The binder in this series covered a largely helical patch of a PIN domain-containing protein from Alphaproteobacteria, where nonpolar side chains lay among charged ones, bordered by loops. It was a nanobody of 116 residues, numbered here sequentially rather than by an antibody scheme. None of these binders was made or assayed; all structures and binding effects were computed.

Target sequence: MRRSWQKRADIMIAIDTNIVVRYLTGDHPEQSNRARSIVNEQPVFVAVTIALETEWVLRSAYGYSRFESASALRAFCGLPTVNVEDADCIAEALDLVEKSMDFGDALHLTRTAHCDGFVTFDRKLVKTAQAAGRRSVGEA

Starting binder: EVQLVESGGGLVQPGRSLTLSCAASGFIPSGALVGWYRQAPGKQRELVAAITDGGVEYADSVKGRFTISRDNAKNSIYLQMNSLRPEDTALYYCAARDFFQNEEYWGQGTQVTVSS

Backbone model:
Amino acid sequence: MRRSWQKRADIMIAIDTNIVVRYLTGDHPEQSNRARSIVNEQPVFVAVTIALETEWVLRSAYGYSRFESASALRAFCGLPTVNVEDADCIAEALDLVEKSMDFGDALHLTRTAHCDGFVTFDRKLVKTAQAAGRRSVGEA
Amino acid sequence: EVQLVESGGGLVQPGRSLTLSCAASGFIPSGALVGWYRQAPGKQRELVAAITDGGVEYADSVKGRFTISRDNAKNSIYLQMNSLRPEDTALYYCAARDFFQNEEYWGQGTQVTVSS
């Protein structure tokens, strides 16, 4: 590991979903230790699509509840070395999960907040979004 | 360090109610996920209900029947279980999970048995 404060500011390494999952779950001793080293010892970047996929993998492959996956993802994205694409939208989406919205849906909504409305066939999404104060979400 | 002690389990008939209590000793970190989990014989442990500063989550199988609440003054977490069914039979655990520090605290569990 290089130990120059100026060189650390110049380096940022993108990481994929599996790095994040290994970090969070610790399910593979060698790869999880390596993931922790990568994330803790240098600046890393998480694309918004990697955040979305990570939440899905935690729920579908690891049996996490929505709150468990959201809590884990929030903690990861808050790490000092972790730089997240569209961090404000992701943070808001995670807040909406605590209001019973699916994370993928929440992220779609927060990333399209500049639009005049959001249209969906999902009646549950409409109800949940309107209850959370998003009045421009309507049934198709 | 946090210690969690559950109480209130027992044998009940279907359709009846129970209230589980979890007394915490020590400080539960701000932002920790606090909740009730259960493990039926031969099954994996599953989340029943969780509470955070921002809201509550229930497993689909218990929505409308169970209610989680938290009393910060008593440092206690409760699970009100109404309309109990035989499939609710399990060992119920209180847990506090701090994902920021990668730390988890679990009680020893209280048994709930709903006779068929």

At the start, binder L33, T52 and E57 gathered around target F67, while binder Y37 and R97 held target E68. In CDR3, F99 and F100 lay along the same target helix. This design was the first lead, and each trial mutated whichever design was the current lead.

## Trial 1: E57->D

E57->D in CDR2 yielded a binder predicted to grip the target less firmly than the start. The glutamate had packed against target S65, R66 and F67, hydrogen bonding to the serine and to the backbone of the other two. Aspartate, one carbon shorter, may not have reached these partners, although the variant could not be placed reliably.

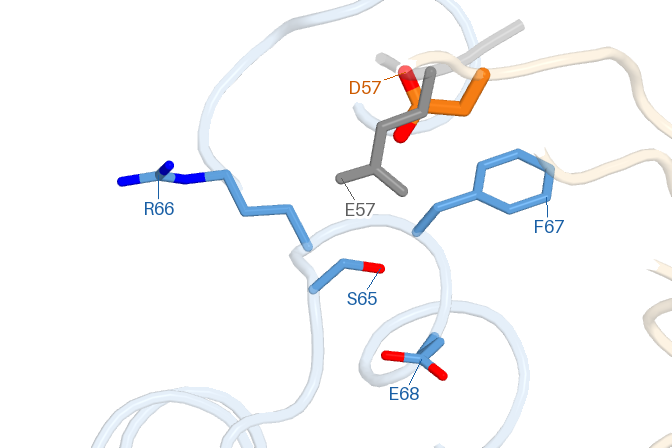
E57->D, with the old side chain in gray, the new in orange, and target S65, R66, F67 and E68 in blue. These views use one predicted model apiece and draw its polar contacts as dashes; the discussion ignores those that don't recur across predictions.

## Trial 2: E57->D and F100->L

Calculations indicated that E57->D together with F100->L strongly favored complex formation. Binder F100 had rested on target R74 and A75; in a shifted pose, L100 met A75 and L79 and made a backbone hydrogen bond to target R36. Binder D57 kept only the packing on target F67. Binder K63 gained a hydrogen bond to target S100 and binder F99 reached target Y64 and E68, while binder G54 lost its bond to target E98.

Since E57->D alone had been unfavorable, the gain pointed to leucine, which perhaps fitted this nonpolar spot better than a rigid ring. Both mutations were carried forward.

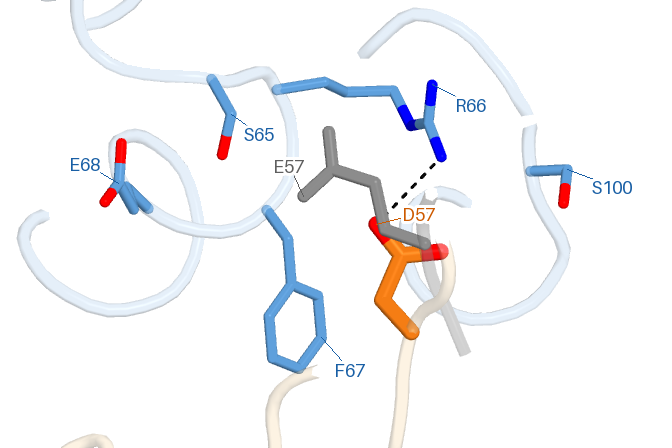
E57->D beside target S65, R66, F67, E68 and S100.

## Trial 3: A50->I

Think of A50->I in CDR2 as a large downgrade to predicted binding. Alanine had sat against target F67, and isoleucine gave no dependable model of the complex. Its branched side chain probably crowded the ring.

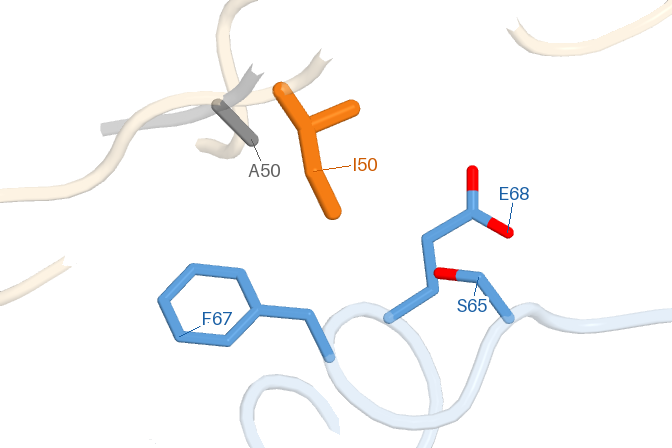
A50->I near target S65, F67 and E68.

## Trial 4: A50->G

A50->G gave a binder expected to hold the target more firmly than the current lead. Glycine only grazed target F67, which alanine had packed against, but binder L47 in the framework now reached that ring. Removing a methyl group may have let the surfaces settle together. The mutation was kept.

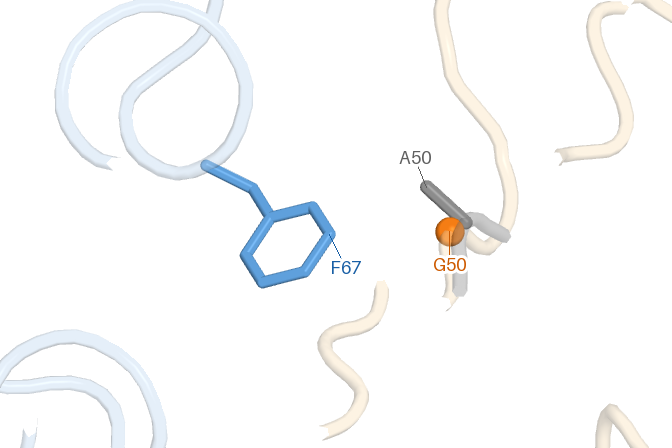
A50->G next to target F67.

## Trial 5: D57->Y

In the calculations, D57->Y strongly disfavored complex formation. In the current lead, the aspartate touched target F67 and had formed a salt bridge with target R66. Tyrosine removed the charge and added bulk, either of which might explain why no convincing pose emerged.

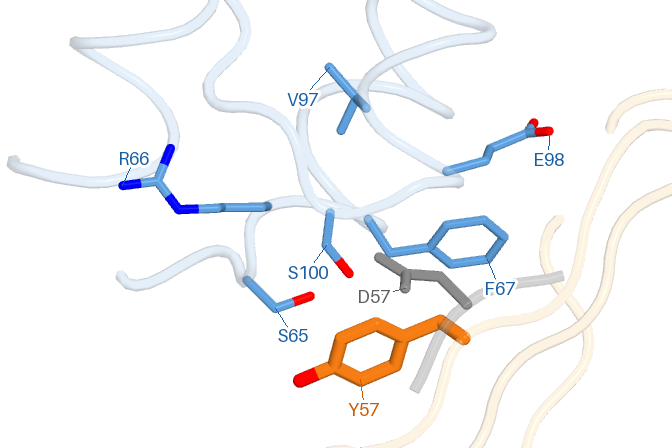
D57->Y with target S65, R66, F67, V97, E98 and S100.

## Trial 6: L33->H

L33->H in CDR1 amounted to a severe downgrade in modelled binding. Leucine had packed against target F67 and E68, whereas the histidine variant could not be positioned with confidence. A flat, polar ring was presumably a poor substitute for hydrocarbon beside the phenylalanine.

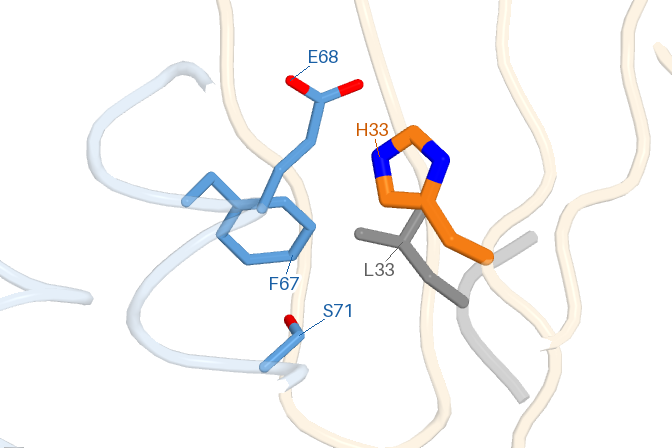
L33->H beside target F67, E68 and S71.

## Trial 7: G55->R

G55->R in CDR2 produced a firmer predicted grip than that of the current lead. Glycine had scarcely reached target F67 and E98; arginine packed along target R74 and E98 and formed a salt bridge with the latter. Binder T52 also gained packing and a hydrogen bond with target S71, and binder N102 met target G26. These gains apparently outweighed the nearby like charge of target R74, and the mutation joined the lead.

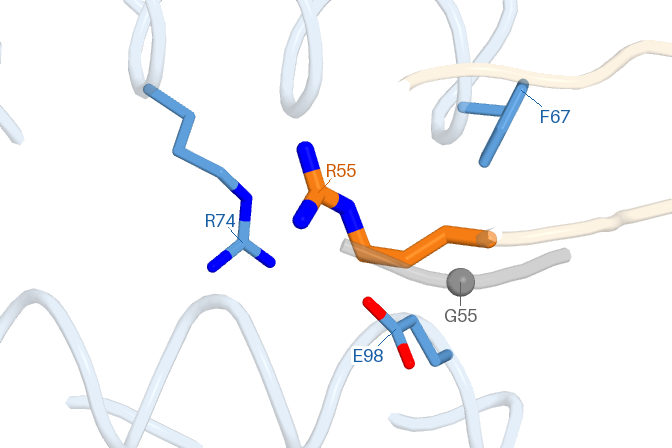
G55->R among target F67, R74 and E98.

## Trial 8: G50->N and R55->K

Together, G50->N and R55->K were computed to weigh heavily against complex formation, and the pose became uncertain. Asparagine may have crowded target F67 where glycine had left room, or lysine may have paired less well than arginine with target E98. The trial could not separate these effects.

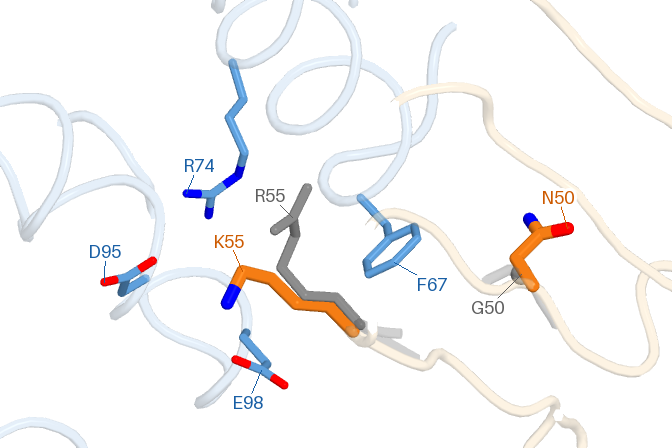
R55->K and G50->N with target F67, R74, D95 and E98.

## Trial 9: L33->H and V56->L

Think of L33->H with V56->L as a major predicted downgrade. Binder L33 had lain against target F67 and E68, while V56 in CDR2 only brushed that phenylalanine. The variant had no reliable pose. Histidine had already fared badly alone, so little could be concluded about leucine at 56.

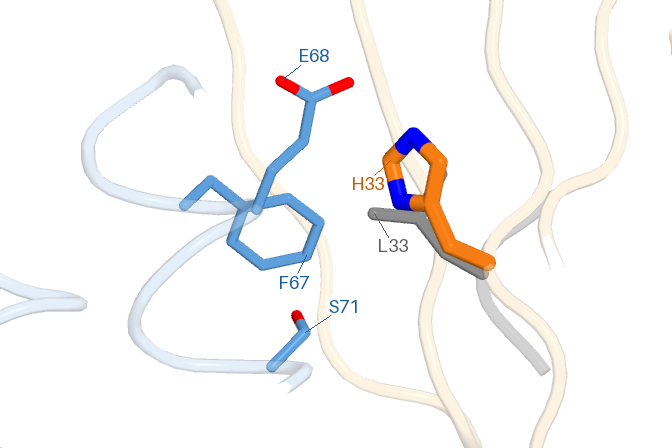
L33->H near target F67, E68 and S71.

## Trial 10: R55->N and N102->W

R55->N with N102->W yielded a binder modelled as gripping less firmly than the current lead. Binder N55 still touched target E98 but lacked the salt bridge. In CDR3, N102 had hydrogen bonded to target R36 and the backbone of target Y23 and L24. Tryptophan spread over target Y23, G26, S32 and R36, yet kept only the bond to Y23. Lost polar contacts at either position could have been responsible.

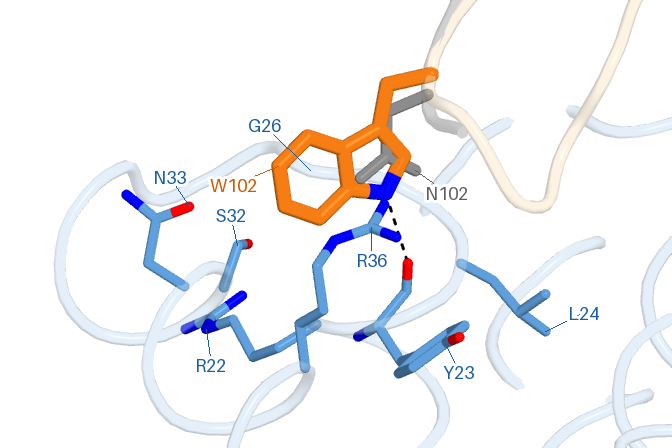
N102->W amid target residues including Y23, L24, G26, S32 and R36.

## Trial 11: L100->F

Calculations indicated that the reversal L100->F strongly disfavored the complex. Leucine had nestled against target A75 and L79, with a backbone hydrogen bond to target R36; phenylalanine left the pose unresolved. This single mutation supported the earlier inference that the smaller aliphatic side chain fitted better.

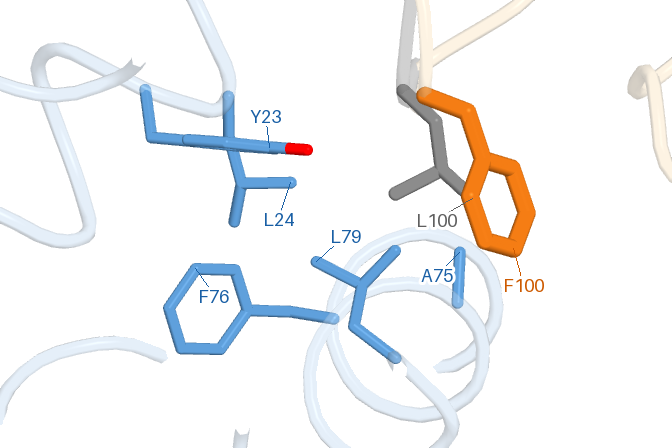
L100->F with target Y23, L24, A75, F76 and L79.

## Trial 12: G50->W

G50->W was a steep downgrade to expected binding. Glycine had just skimmed target F67, and no trustworthy placement was found with tryptophan. Where even alanine had been less favorable, the largest side chain probably had no room.

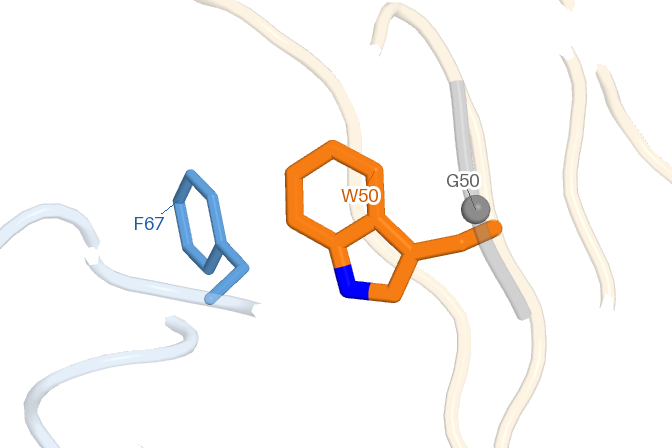
G50->W beside target F67.

## Trial 13: G50->E

G50->E left the binder with a far looser predicted grip and no well-defined pose. In place of glycine's light touch on target F67, glutamate would have brought both bulk and a negative charge, possibly unwelcome near target E68.

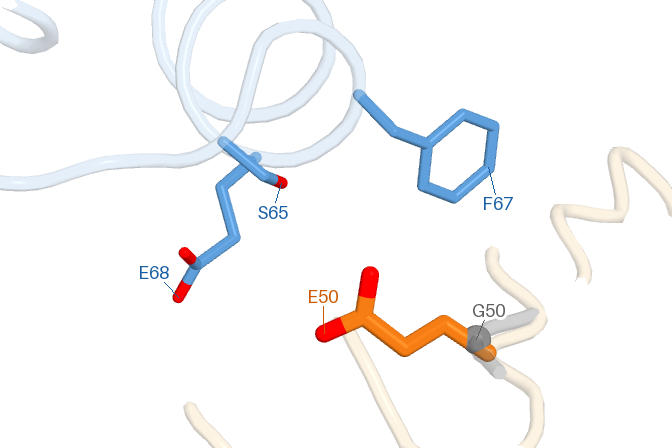
G50->E near target S65, F67 and E68.

## Trial 14: N102->D

By calculation, N102->D made complex formation much less favorable. Aspartate lost the asparagine's hydrogen bonds and made only glancing contact with target T25, G26 and R36. The two side chains are similar in shape, but aspartate lacks the amide donor, which the target backbone at Y23 and L24 probably required. No salt bridge to target R36 appeared in compensation.

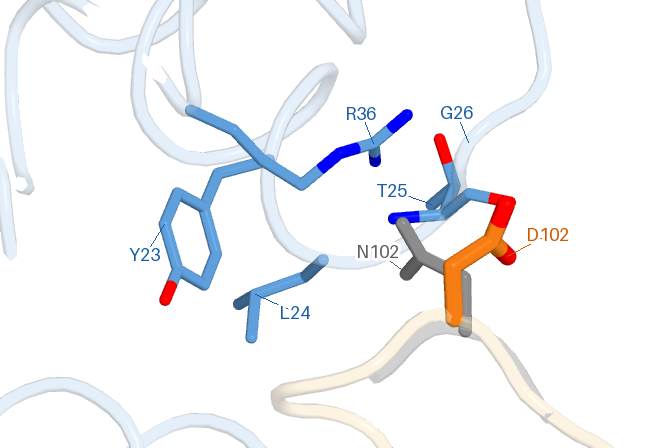
N102->D with target Y23, L24, T25, G26 and R36.

## Trial 15: F99->G

Think of F99->G as a large downgrade to computed binding. The CDR3 ring had spanned target Y64, E68, S71 and A72. Glycine made no lasting contact and the binder adopted a different pose, suggesting that the ring had served as an anchor.

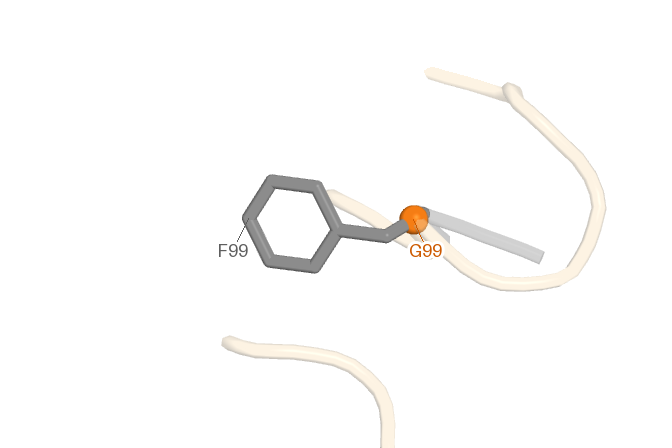
F99->G, with the old binder laid onto the new pose and no target residue near enough to draw.

## Trial 16: G50->I

G50->I gave a binder predicted to hold on far less firmly than the current lead. Isoleucine packed against target F67, which glycine had hardly touched. However, binder L47 lost that ring, binder Y37 lost its packing on target E68, and binder T52 lost its hydrogen bond to target S71. The added side chain seemed to act as a wedge.

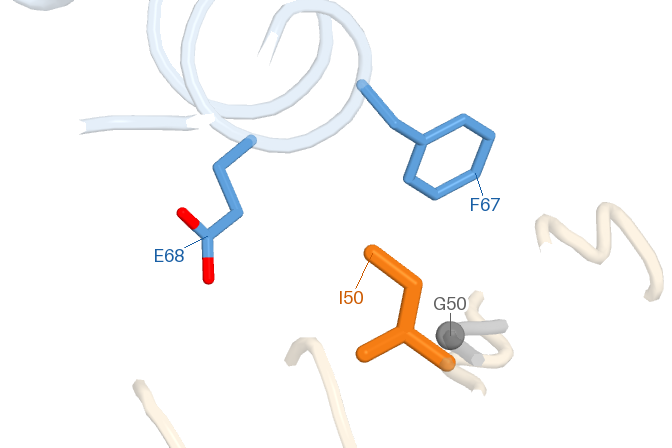
G50->I beside target F67 and E68.

## Trial 17: N102->Y

Calculations showed N102->Y strongly disfavoring complex formation. Tyrosine lay across target Y23 through G26 and R36, and retained a hydrogen bond to R36, but the asparagine's bonds to the target backbone were gone. Broader packing apparently could not replace them.

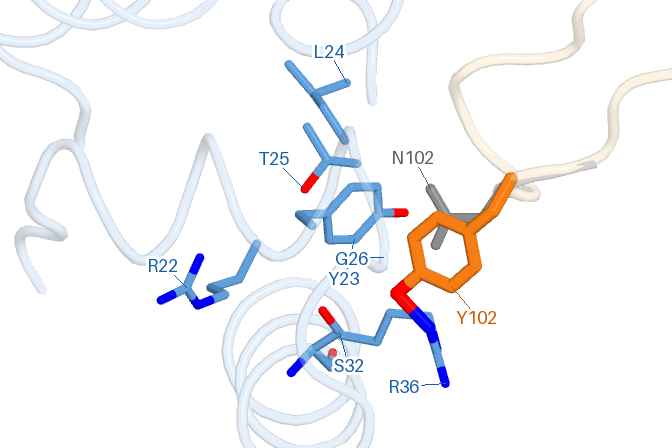
N102->Y amid target R22 through G26, S32 and R36.

## Trial 18: G50->Y and F99->L

G50->Y with F99->L counted as a sharp downgrade to predicted binding, with no secure pose. Tyrosine may have overfilled the space glycine left beside target F67, and leucine may have covered less of target Y64, E68, S71 and A72 than the ring had. Neither mutation was tried alone.

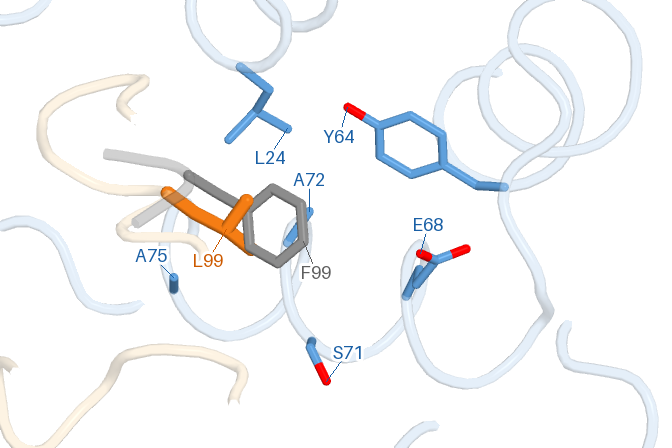
F99->L, with the variant laid onto the earlier design's pose, near target L24, Y64, E68, S71, A72 and A75.

## The best design and what the target favored

The best design came from trial 7. It carried A50->G, G55->R, E57->D and F100->L, had a confidently modelled interface, and was predicted to bind far better than the start.

Final binder: EVQLVESGGGLVQPGRSLTLSCAASGFIPSGALVGWYRQAPGKQRELVAGITDGRVDYADSVKGRFTISRDNAKNSIYLQMNSLRPEDTALYYCAARDFLQNEEYWGQGTQVTVSS

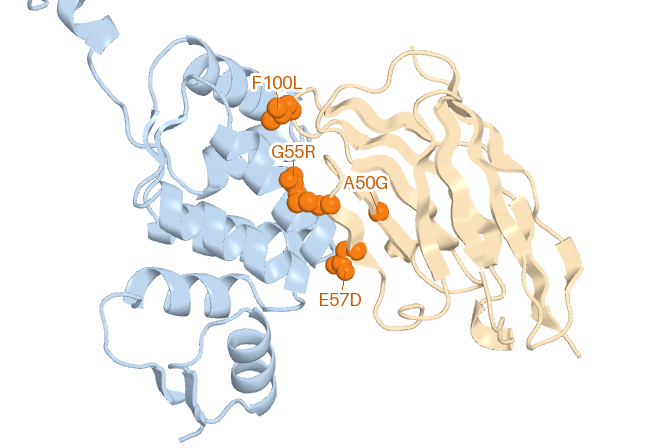
The whole final complex, with the target in pale blue, the binder in pale orange and the side chains that differ from the start as orange spheres.

Around target F67, the predictions favored nonpolar packing from binder L33 and L47, with glycine at 50 leaving room. Binder Y37 and R97 supplied polar partners for target E68, as binder T52 did for target S71, though these three, like L47, were never varied. Arginine was favored at binder position 55, within reach of target E98. An acidic residue suited position 57 better than tyrosine, but aspartate was never shown to improve on glutamate.

In CDR3, the predictions favored phenylalanine at 99 against the target helix, leucine at 100 against target A75 and L79, and asparagine at 102 to hydrogen bond with the target backbone. They argued against bulk at 50, histidine at 33, removing the side chain at 99, phenylalanine at 100, and trading the amide at 102 for an acid or a large ring.